# Fitting a nanobody to a Photorhabdus carrier domain

The starting design is a nanobody that sits against a largely helical face of its target, a carrier domain-containing protein from Photorhabdus.

Target sequence: MKLFELLQSQITELTDIEPEDITLDTLLDDIHLVSLDFVSIQVALKREMGIQLNFDKFQRNETTTIGDFVNYVRELTK

Starting nanobody: EVQLVESGGGLVQPGGSLTLSCAASGFRFRIDVMAWYRQAPGKKRELVAGVNPDGDTLYMDSVKGRFTISRDNAKNSVYLQMNSLRAEDTAVYYCAAKIGRKRNDEYWGQGTLVTVSS

In silico complex, binder last:
């Protein structure tokens, strides 16, 4: 399963957002994830892709996109 | 109404152990992820450990090897075994749970104080 597709699937399960509204340009602030949703995503990344990450180290602001997060995760796996 | 009730906090010496418990009640849906957070005086609340319904776990780096999160799905409870406690572990510990499938189904306990002092 590719990273974006996993994120898309997780966000769709965790929110009311439809899959077609989730793109690399979608702002993280528009998704409205709560604290435990980030825990769910971290666990899913670890289980499905062997990726361990710490969201506290991911610096974000109101212009941060899903694409920015995908890039962050990919850099950790190199 | 949904309630999360923590217990097990207290005063302990450095190197000691405590077990925190959190029981969830008052809901009609499955509990998804459960987690422990903590907040030390003057600091922001931080994730300590999390566990999903299948038992997959996540820990912050500073507690790996010392703390163990577990859950009992039959009792709707989550536990945090804290070993080799240090002064920096002093904080109010909060239980949190996602109860429901989507959106703002996140619930928090009132917290239990853990003080690690010689």
């Amino acid at each position: 399963m590719k990273l974006f597709e996993l994120l898309q699937s997780q966000i769709t399960e965790l929110t009311d957002i439809e899959p077609e509204d989730i793109t690399l340009d979608t702002l993280l602030d528009d998704i409205h994830l709560v604290s435990l949703d980030f825990v769910s995503i971290q666990v899913a990344l670890k289980r499905e892709m062997g990726i361990q990450l710490n969201f506290d180290k991911f610096q974000r602001n109101e212009t941060t996109t899903i694409g920015d997060f995908v890039n962050y995760v990919r850099e950790l796996t190199k | 109404e949904v309630q999360l009730v923590e217990s097990g906090g207290g005063l302990v010496q450095p190197g000691g152990s405590l077990t925190l418990s959190c029981a969830a009640s008052g809901f009609r849906f499955r509990i998804d992820v459960m987690a422990w957070y903590r907040q030390a005086p003057g600091k922001k609340r931080e994730l300590v450990a999390g566990v999903n319904p299948d038992g997959d776990t996540l820990y912050m780096d500073s507690v790996k090897g010392r703390f163990t999160i577990s859950r009992d799905n039959a009792k709707n409870s989550v536990y945090l075994q804290m070993n080799s406690l240090r002064a920096e572990d002093t904080a109010v510990y909060y239980c949190a749970a996602k109860i429901g499938r989507k959106r703002n189904d996140e619930y928090w306990g009132q917290g239990t104080l853990v003080t690690v002092s010689s």

Residues are numbered sequentially along each chain, not by an antibody scheme. All structures and binding effects here are computed, not measured.

At the centre, the binder's Val33, Tyr37, Leu47 and Ala96 cover the target's hydrophobic Leu36 and Val39. On one side, the binder's CDR2 loop meets target Gln42, Val43, Lys46 and Arg47. On the other, CDR3 reaches target Glu13 and the stretch from Val34 to Asp37. Each round mutates the binder, starting from the best design so far.

## The CDR2 and CDR3 flanks

Problem 1. Arg103 only grazes target Leu14, Thr15 and Asp16. What does Arg103→Asn do?

Solution. Predicted binding is essentially unchanged, and the starting design stays. Asn103 brushes only target Leu14, suggesting that neither side chain contributes much here.

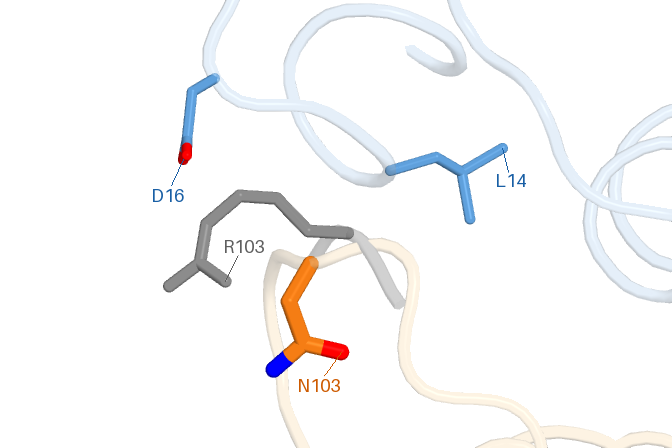
Arg103→Asn, with the old side chain in gray, the new one in orange, and target Leu14 and Asp16 in blue. In every panel, a dashed line is a polar contact in that particular model; the description keeps to bonds found in a majority of the models.

Problem 2. Binder Asp54 and Asp56 form salt bridges with target Arg47, and Leu58 rests against target Gln42. What follows from Asp54→Gly, Asp56→Arg and Leu58→Arg?

Solution. This is a far poorer predicted binder, with no reliable placement on the target. Removing acids and adding positive charges near target Arg47 plausibly turns attraction into repulsion.

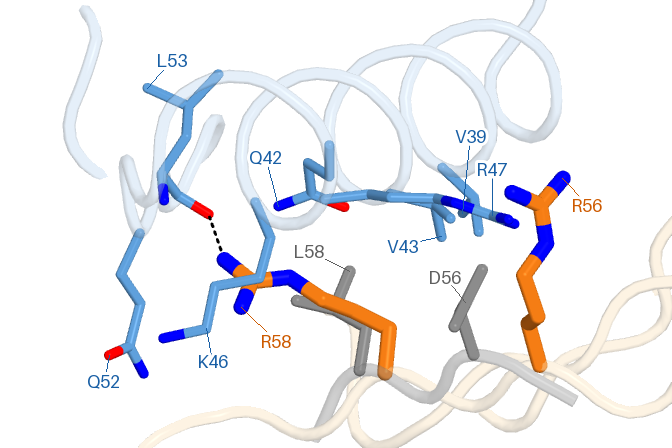
Leu58→Arg and Asp56→Arg near target Gln42, Val43, Lys46 and Arg47.

Problem 3. Val33 touches target Leu36 and Val39, Lys102 meets target Glu13, and Glu106 hydrogen-bonds to the backbone of target Ser35 and Leu36. How do Val33→Phe, Lys102→Arg and Glu106→Trp fare?

Solution. Predicted affinity decreases sharply, and no trustworthy complex emerges. The large rings may crowd the centre, and tryptophan lacks glutamate's hydrogen-bond acceptors.

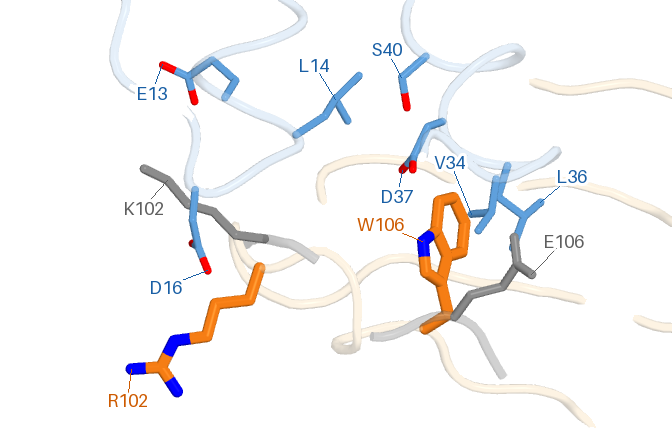
Glu106→Trp and Lys102→Arg with target Glu13, Val34 and Leu36.

Problem 4. Ala97 lightly touches target Leu36, Arg103 skims target Leu14 to Asp16, and Asn104 brushes target Val34. What comes of Ala97→Leu, Arg103→Asn and Asn104→Ser?

Solution. Predicted binding is improved, and all three are carried forward. Asn103 forms a backbone-to-backbone hydrogen bond with target Leu14, lies against Thr15 and hydrogen-bonds to Asp16, while binder Arg101 gains target Gln10 and Leu14. Leu97 and Ser104 make little or no contact. Since Arg103→Asn alone is neutral, the combination may reshape CDR3.

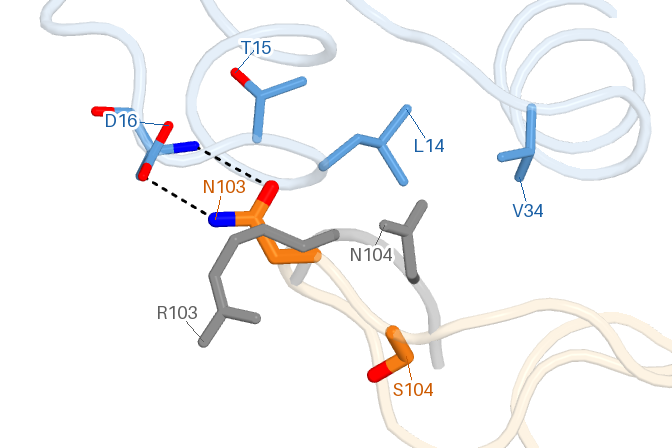
Arg103→Asn and Asn104→Ser with target Leu14, Thr15, Asp16 and Val34.

Problem 5. Asn52 rests on target Val43, and Lys102 now hydrogen-bonds to the backbone of target Thr12 and Thr15. What do Asn52→Ile and Lys102→Leu do?

Solution. Predicted binding is reduced. Ile52 keeps target Val43, but Leu102 makes no lasting contact, and binder Arg101 loses its bonds to target Gln10 and Glu13. Losing lysine's hydrogen-bonding amine is a likely cause, though it is not tested alone.

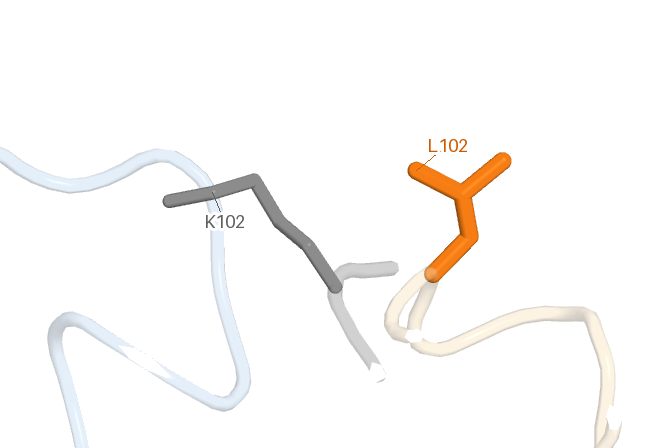
Lys102→Leu, with the old binder laid onto the new pose and no target residue close enough to draw.

Problem 6. Binder Asp56 pairs with target Arg47, while Lys102 and Glu106 hold the target backbone around Thr15 and Ser35, respectively. What happens with Asp56→Pro, Lys102→Arg and Glu106→His?

Solution. Predicted affinity decreases greatly. Arg102 keeps the backbone bonds and adds a salt bridge to target Asp16, but Pro56 loses its salt bridge and His106 retains only a contact with target Val34. These losses probably outweigh the gain.

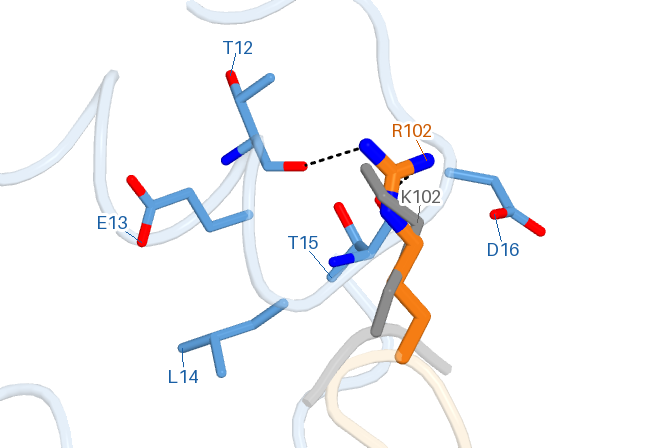
Lys102→Arg beside target Thr12, Thr15 and Asp16.

## CDR2 and the central patch

Problem 7. Leu58 touches target Gln42 and Val43, while Ser104 has no stable partner. What is the effect of Leu58→Tyr and Ser104→Asn?

Solution. The variant is a better predicted binder and becomes the best design so far. Tyr58 spreads across target Gln42, Gln52 and Leu53 and hydrogen-bonds to the Leu53 backbone. Asn104 meets target Val34, while binder Asp54 loses its salt bridge. Tyrosine's reach and hydroxyl plausibly help, but either mutation could contribute.

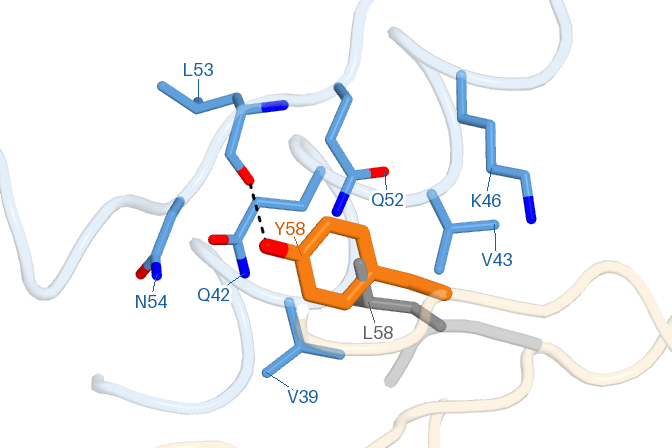
Leu58→Tyr among target Gln42, Gln52 and Leu53.

Problem 8. Tyr58 bonds to the target backbone at Leu53, and Lys102 does so at Thr12 and Thr15. How do Tyr58→Leu and Lys102→Asp fare?

Solution. Predicted binding is reduced. Leu58 still touches target Gln42 and Gln52, but both positions lose their hydrogen bonds. Asp102 may also be repelled by target Glu13 and Asp16.

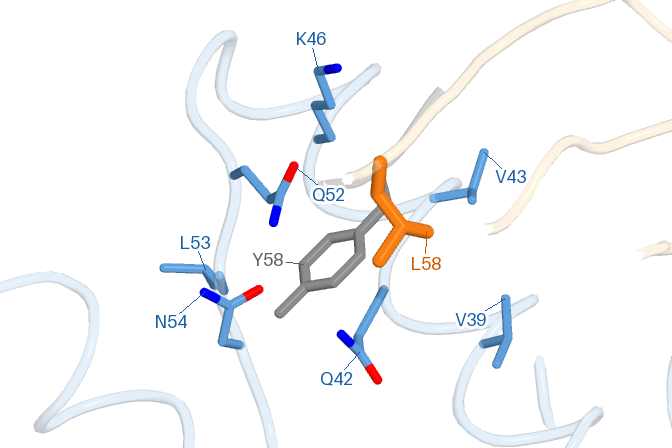
Tyr58→Leu with target Gln42, Gln52 and Leu53.

Problem 9. Val33 covers target Leu36 and Val39, and Tyr58 spans target Gln42, Gln52 and Leu53. What do Val33→His and Tyr58→Thr do?

Solution. They give a much poorer predicted binder. His33 trades target Leu36 for Ser40, and Thr58 hydrogen-bonds to target Gln42 but falls short of Gln52 and Leu53. Both a polar ring in the hydrophobic centre and the shorter reach may hurt.

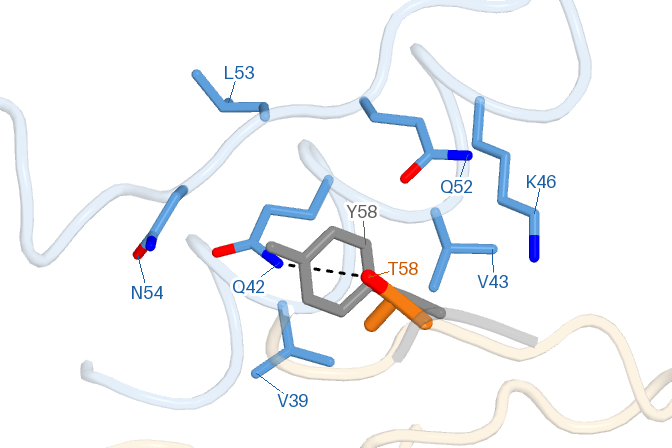
Tyr58→Thr with target Gln42, Val43 and Leu53.

Problem 10. Binder Asp56 lies against target Arg47 in a salt bridge. What follows from Asp56→Phe?

Solution. Predicted binding is about the same, and the mutation is not kept. Phe56 still lies against target Arg47. Aromatic rings can interact favorably with arginine, which may offset the lost charge pair.

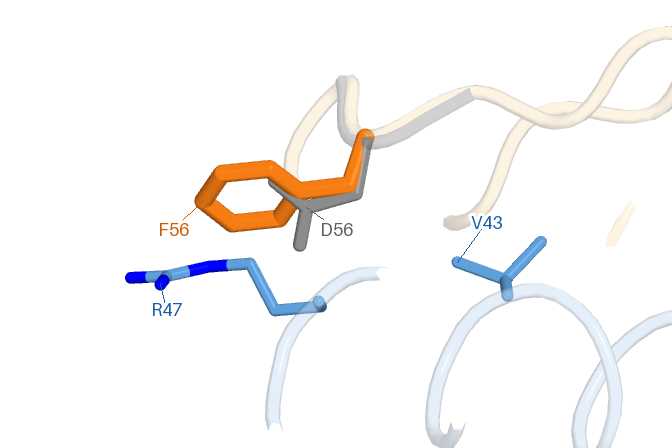
Binder Asp56→Phe beside target Val43 and Arg47.

## CDR3 and the target's Thr12 to Asp16 stretch

Problem 11. Asn52 touches target Val43, and Lys102 bonds to the backbone of target Thr12 and Thr15. What comes of Asn52→Tyr and Lys102→Tyr?

Solution. Predicted binding is greatly reduced. There is no dependable pose to interpret, although the rings may be too bulky for one or both sites.

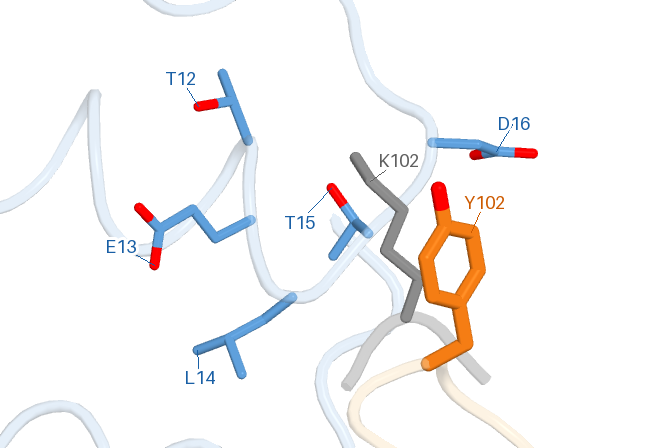
Lys102→Tyr near target Thr12, Glu13 and Thr15.

Problem 12. In the best design so far, Asn103 no longer has a persistent target contact. What does Asn103→Ser do?

Solution. Predicted affinity increases, and Ser103 is carried forward. It only grazes target Leu14, so its own contacts explain little. Binder Arg101 now settles against target Glu13, and Lys102 against target Thr15, suggesting that serine helps its neighbours into position.

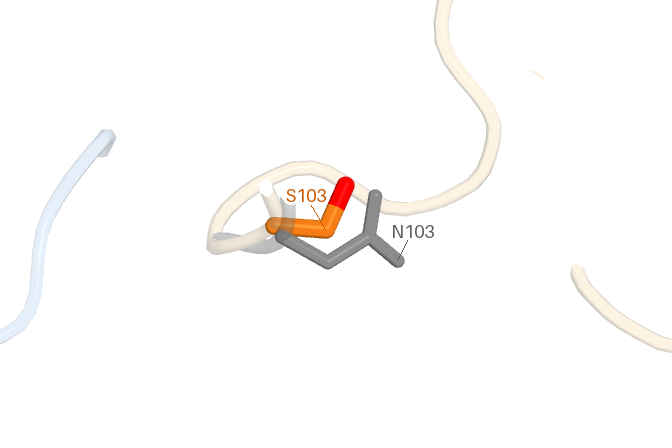
Asn103→Ser, with no target residue close enough to draw.

## The target surface from Val34 to Leu53

Problem 13. Tyr58 holds the target backbone at Leu53, and Glu106 holds it at Ser35 and Leu36. What happens with Tyr58→Val and Glu106→Asp?

Solution. Predicted affinity decreases steeply. Val58 touches target Gln42 and Val43, and Asp106 touches target Val34 and Leu36, but neither keeps its hydrogen bonds. Shortening both side chains probably loosens both flanks at once.

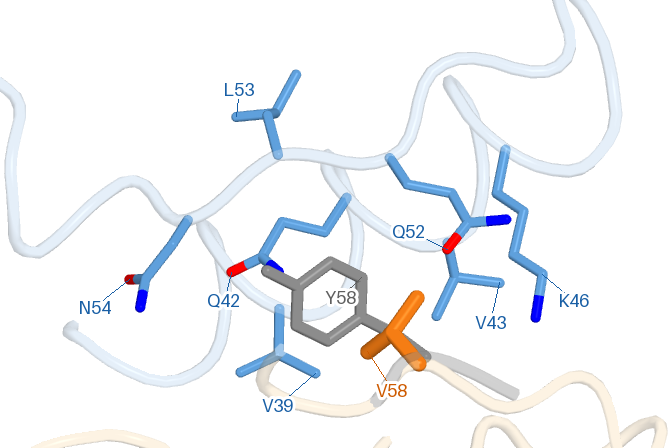
Tyr58→Val with target Gln42, Val43 and Leu53.

Problem 14. Tyr58 contacts target Gln42, Val43, Gln52 and Leu53. How does Tyr58→Ala fare?

Solution. It is a far poorer predicted binder. Ala58 reaches only target Gln42, and binder Asp61 loses its hydrogen bond to target Gln52. Binder Glu46 also ends up near the like-charged target Asp56. This single mutation suggests that tyrosine seats the whole flank.

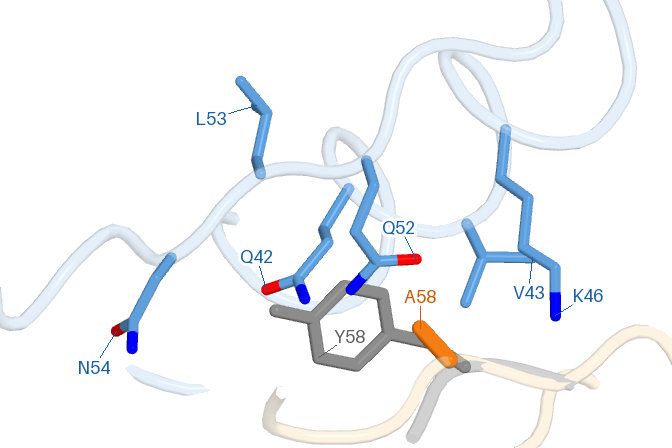
Tyr58→Ala with target Gln42, Gln52 and Leu53.

Problem 15. Tyr58 stretches from target Gln42 and Val43 to the loop at Gln52 and Leu53. What does Tyr58→Val do alone?

Solution. Predicted binding is reduced, though less than with alanine. Val58 keeps target Gln42 and Val43 but misses the loop. Its branched side chain seems to replace only part of the ring's surface.

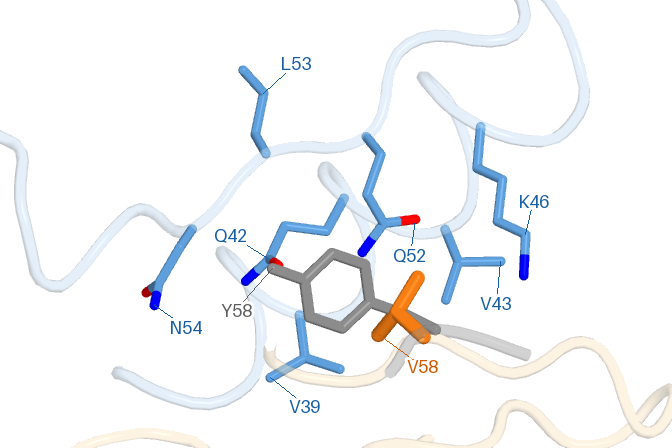
Tyr58→Val among target Gln42, Val43, Gln52 and Leu53.

Problem 16. Tyr58 covers target Gln42, Val43 and Gln52 and bonds to Leu53, while Ser103 brushes target Leu14. What follows from Tyr58→Gln and Ser103→Lys?

Solution. Predicted binding is strongly reduced. Gln58 keeps target Gln42 and the Leu53 backbone bond but loses the broader contact. Lys103 finds no steady partner, and Lys102 loses its bond to target Thr15. A hydrogen bond without the ring may be insufficient, though Lys103 could share the blame.

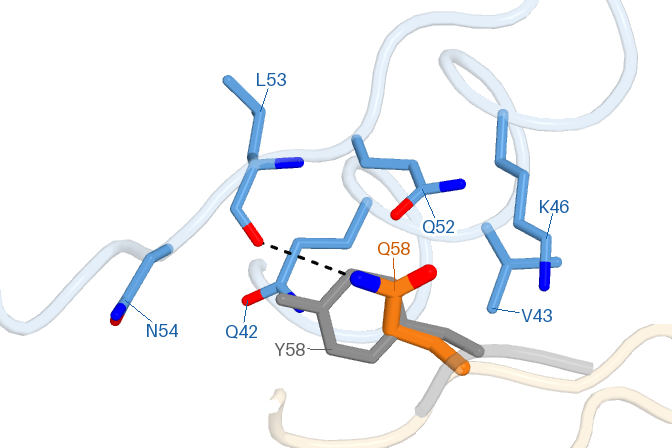
Tyr58→Gln with target Gln42, Gln52 and Leu53.

Problem 17. Val33 sits on target Leu36 and Val39, and Ser103 skims target Leu14. What is the effect of Val33→Leu and Ser103→Phe?

Solution. Predicted affinity decreases by a large margin. Leu33 keeps its partners and adds target Ser40, while Phe103 makes no lasting contact. Binder Ala35 loses target Val39, and Lys102 no longer rests on target Thr15. Extra bulk at either site may shift the binder, but the contacts do not settle the cause.

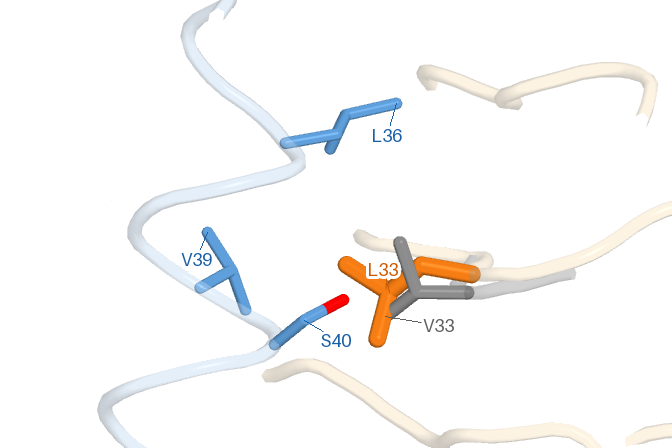
Val33→Leu against target Leu36, Val39 and Ser40.

Problem 18. Glu106 lies along target Val34, Ser35 and Leu36, bonding to the backbone of the latter two. What does Glu106→Asp do alone?

Solution. The result is a poorer predicted binder. Asp106 keeps the hydrogen bonds but fits less closely against target Ser35, and binder Arg101 and Lys102 lose some close contact too. The shorter acid may have to pull CDR3 out of position to reach the same backbone.

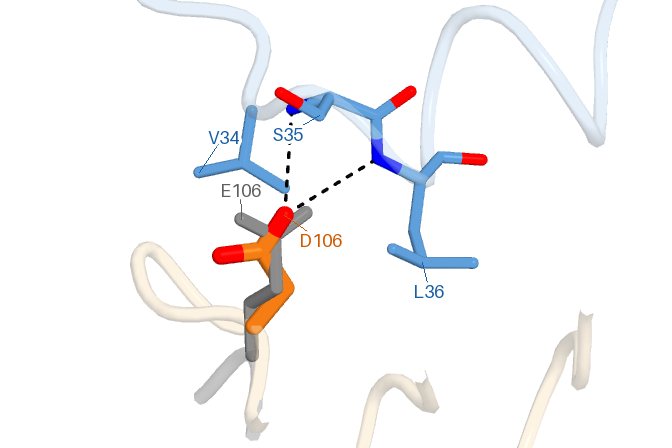
Glu106→Asp beside target Val34, Ser35 and Leu36.

Problem 19. Arg30 in CDR1 has no regular target contact, while Tyr58 spans target Gln42, Val43, Gln52 and Leu53. How do Arg30→Val and Tyr58→Val fare?

Solution. Predicted binding is reduced. Val30 also lacks a partner, and Val58 again misses target Gln52 and Leu53. The resemblance to round 15 suggests that losing tyrosine explains most of the effect.

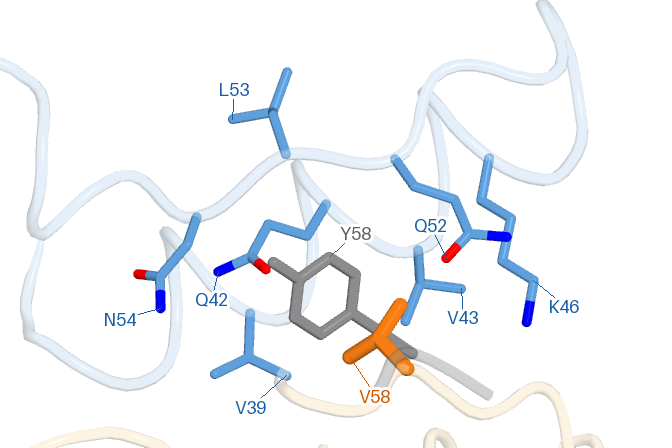
Tyr58→Val near target Gln42, Val43 and Gln52.

## What this target wants from a binder

The best design overall comes from round 12 and is a far better predicted binder than the start. It differs by Leu58→Tyr, Ala97→Leu and Arg103→Ser.

Final nanobody: EVQLVESGGGLVQPGGSLTLSCAASGFRFRIDVMAWYRQAPGKKRELVAGVNPDGDTYYMDSVKGRFTISRDNAKNSVYLQMNSLRAEDTAVYYCALKIGRKSNDEYWGQGTLVTVSS

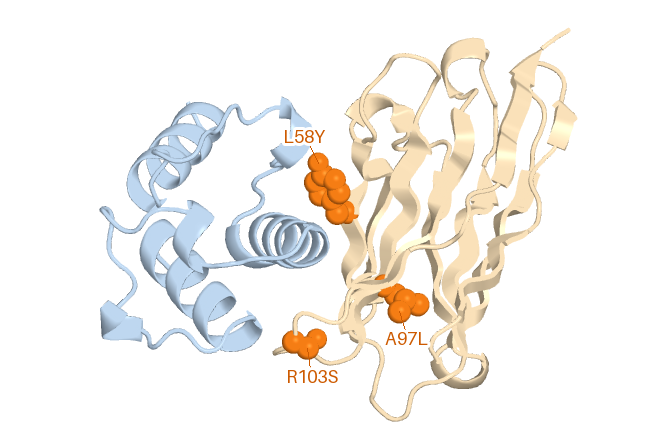
The final complex, with the target in pale blue, the binder in pale orange and side chains that differ from the start as orange spheres.

The predictions most clearly favor tyrosine at binder position 58, where a ring spans target Gln42, Val43 and Gln52 and a hydrogen bond reaches the Leu53 backbone. They also favor glutamate over aspartate at 106, against the backbone of target Ser35 and Leu36.

At the centre, the favored design covers target Leu36 and Val39 with aliphatic Val33, Ala35, Leu47 and Ala96, while Lys98 pairs with target Asp37. Positively charged hydrogen-bond donors at binder 101 and 102 appear to suit the acidic stretch around target Glu13, with a small serine beside them at 103. Binder position 56 is more tolerant, accepting aspartate or phenylalanine against target Arg47.

The predictions disfavor shortening the side chains at binder 58 and 106. On the less certain evidence of combined mutations, they also disfavor extra bulk at 33 or 52, acidic or hydrophobic residues at 102, and positive charges facing target Arg47.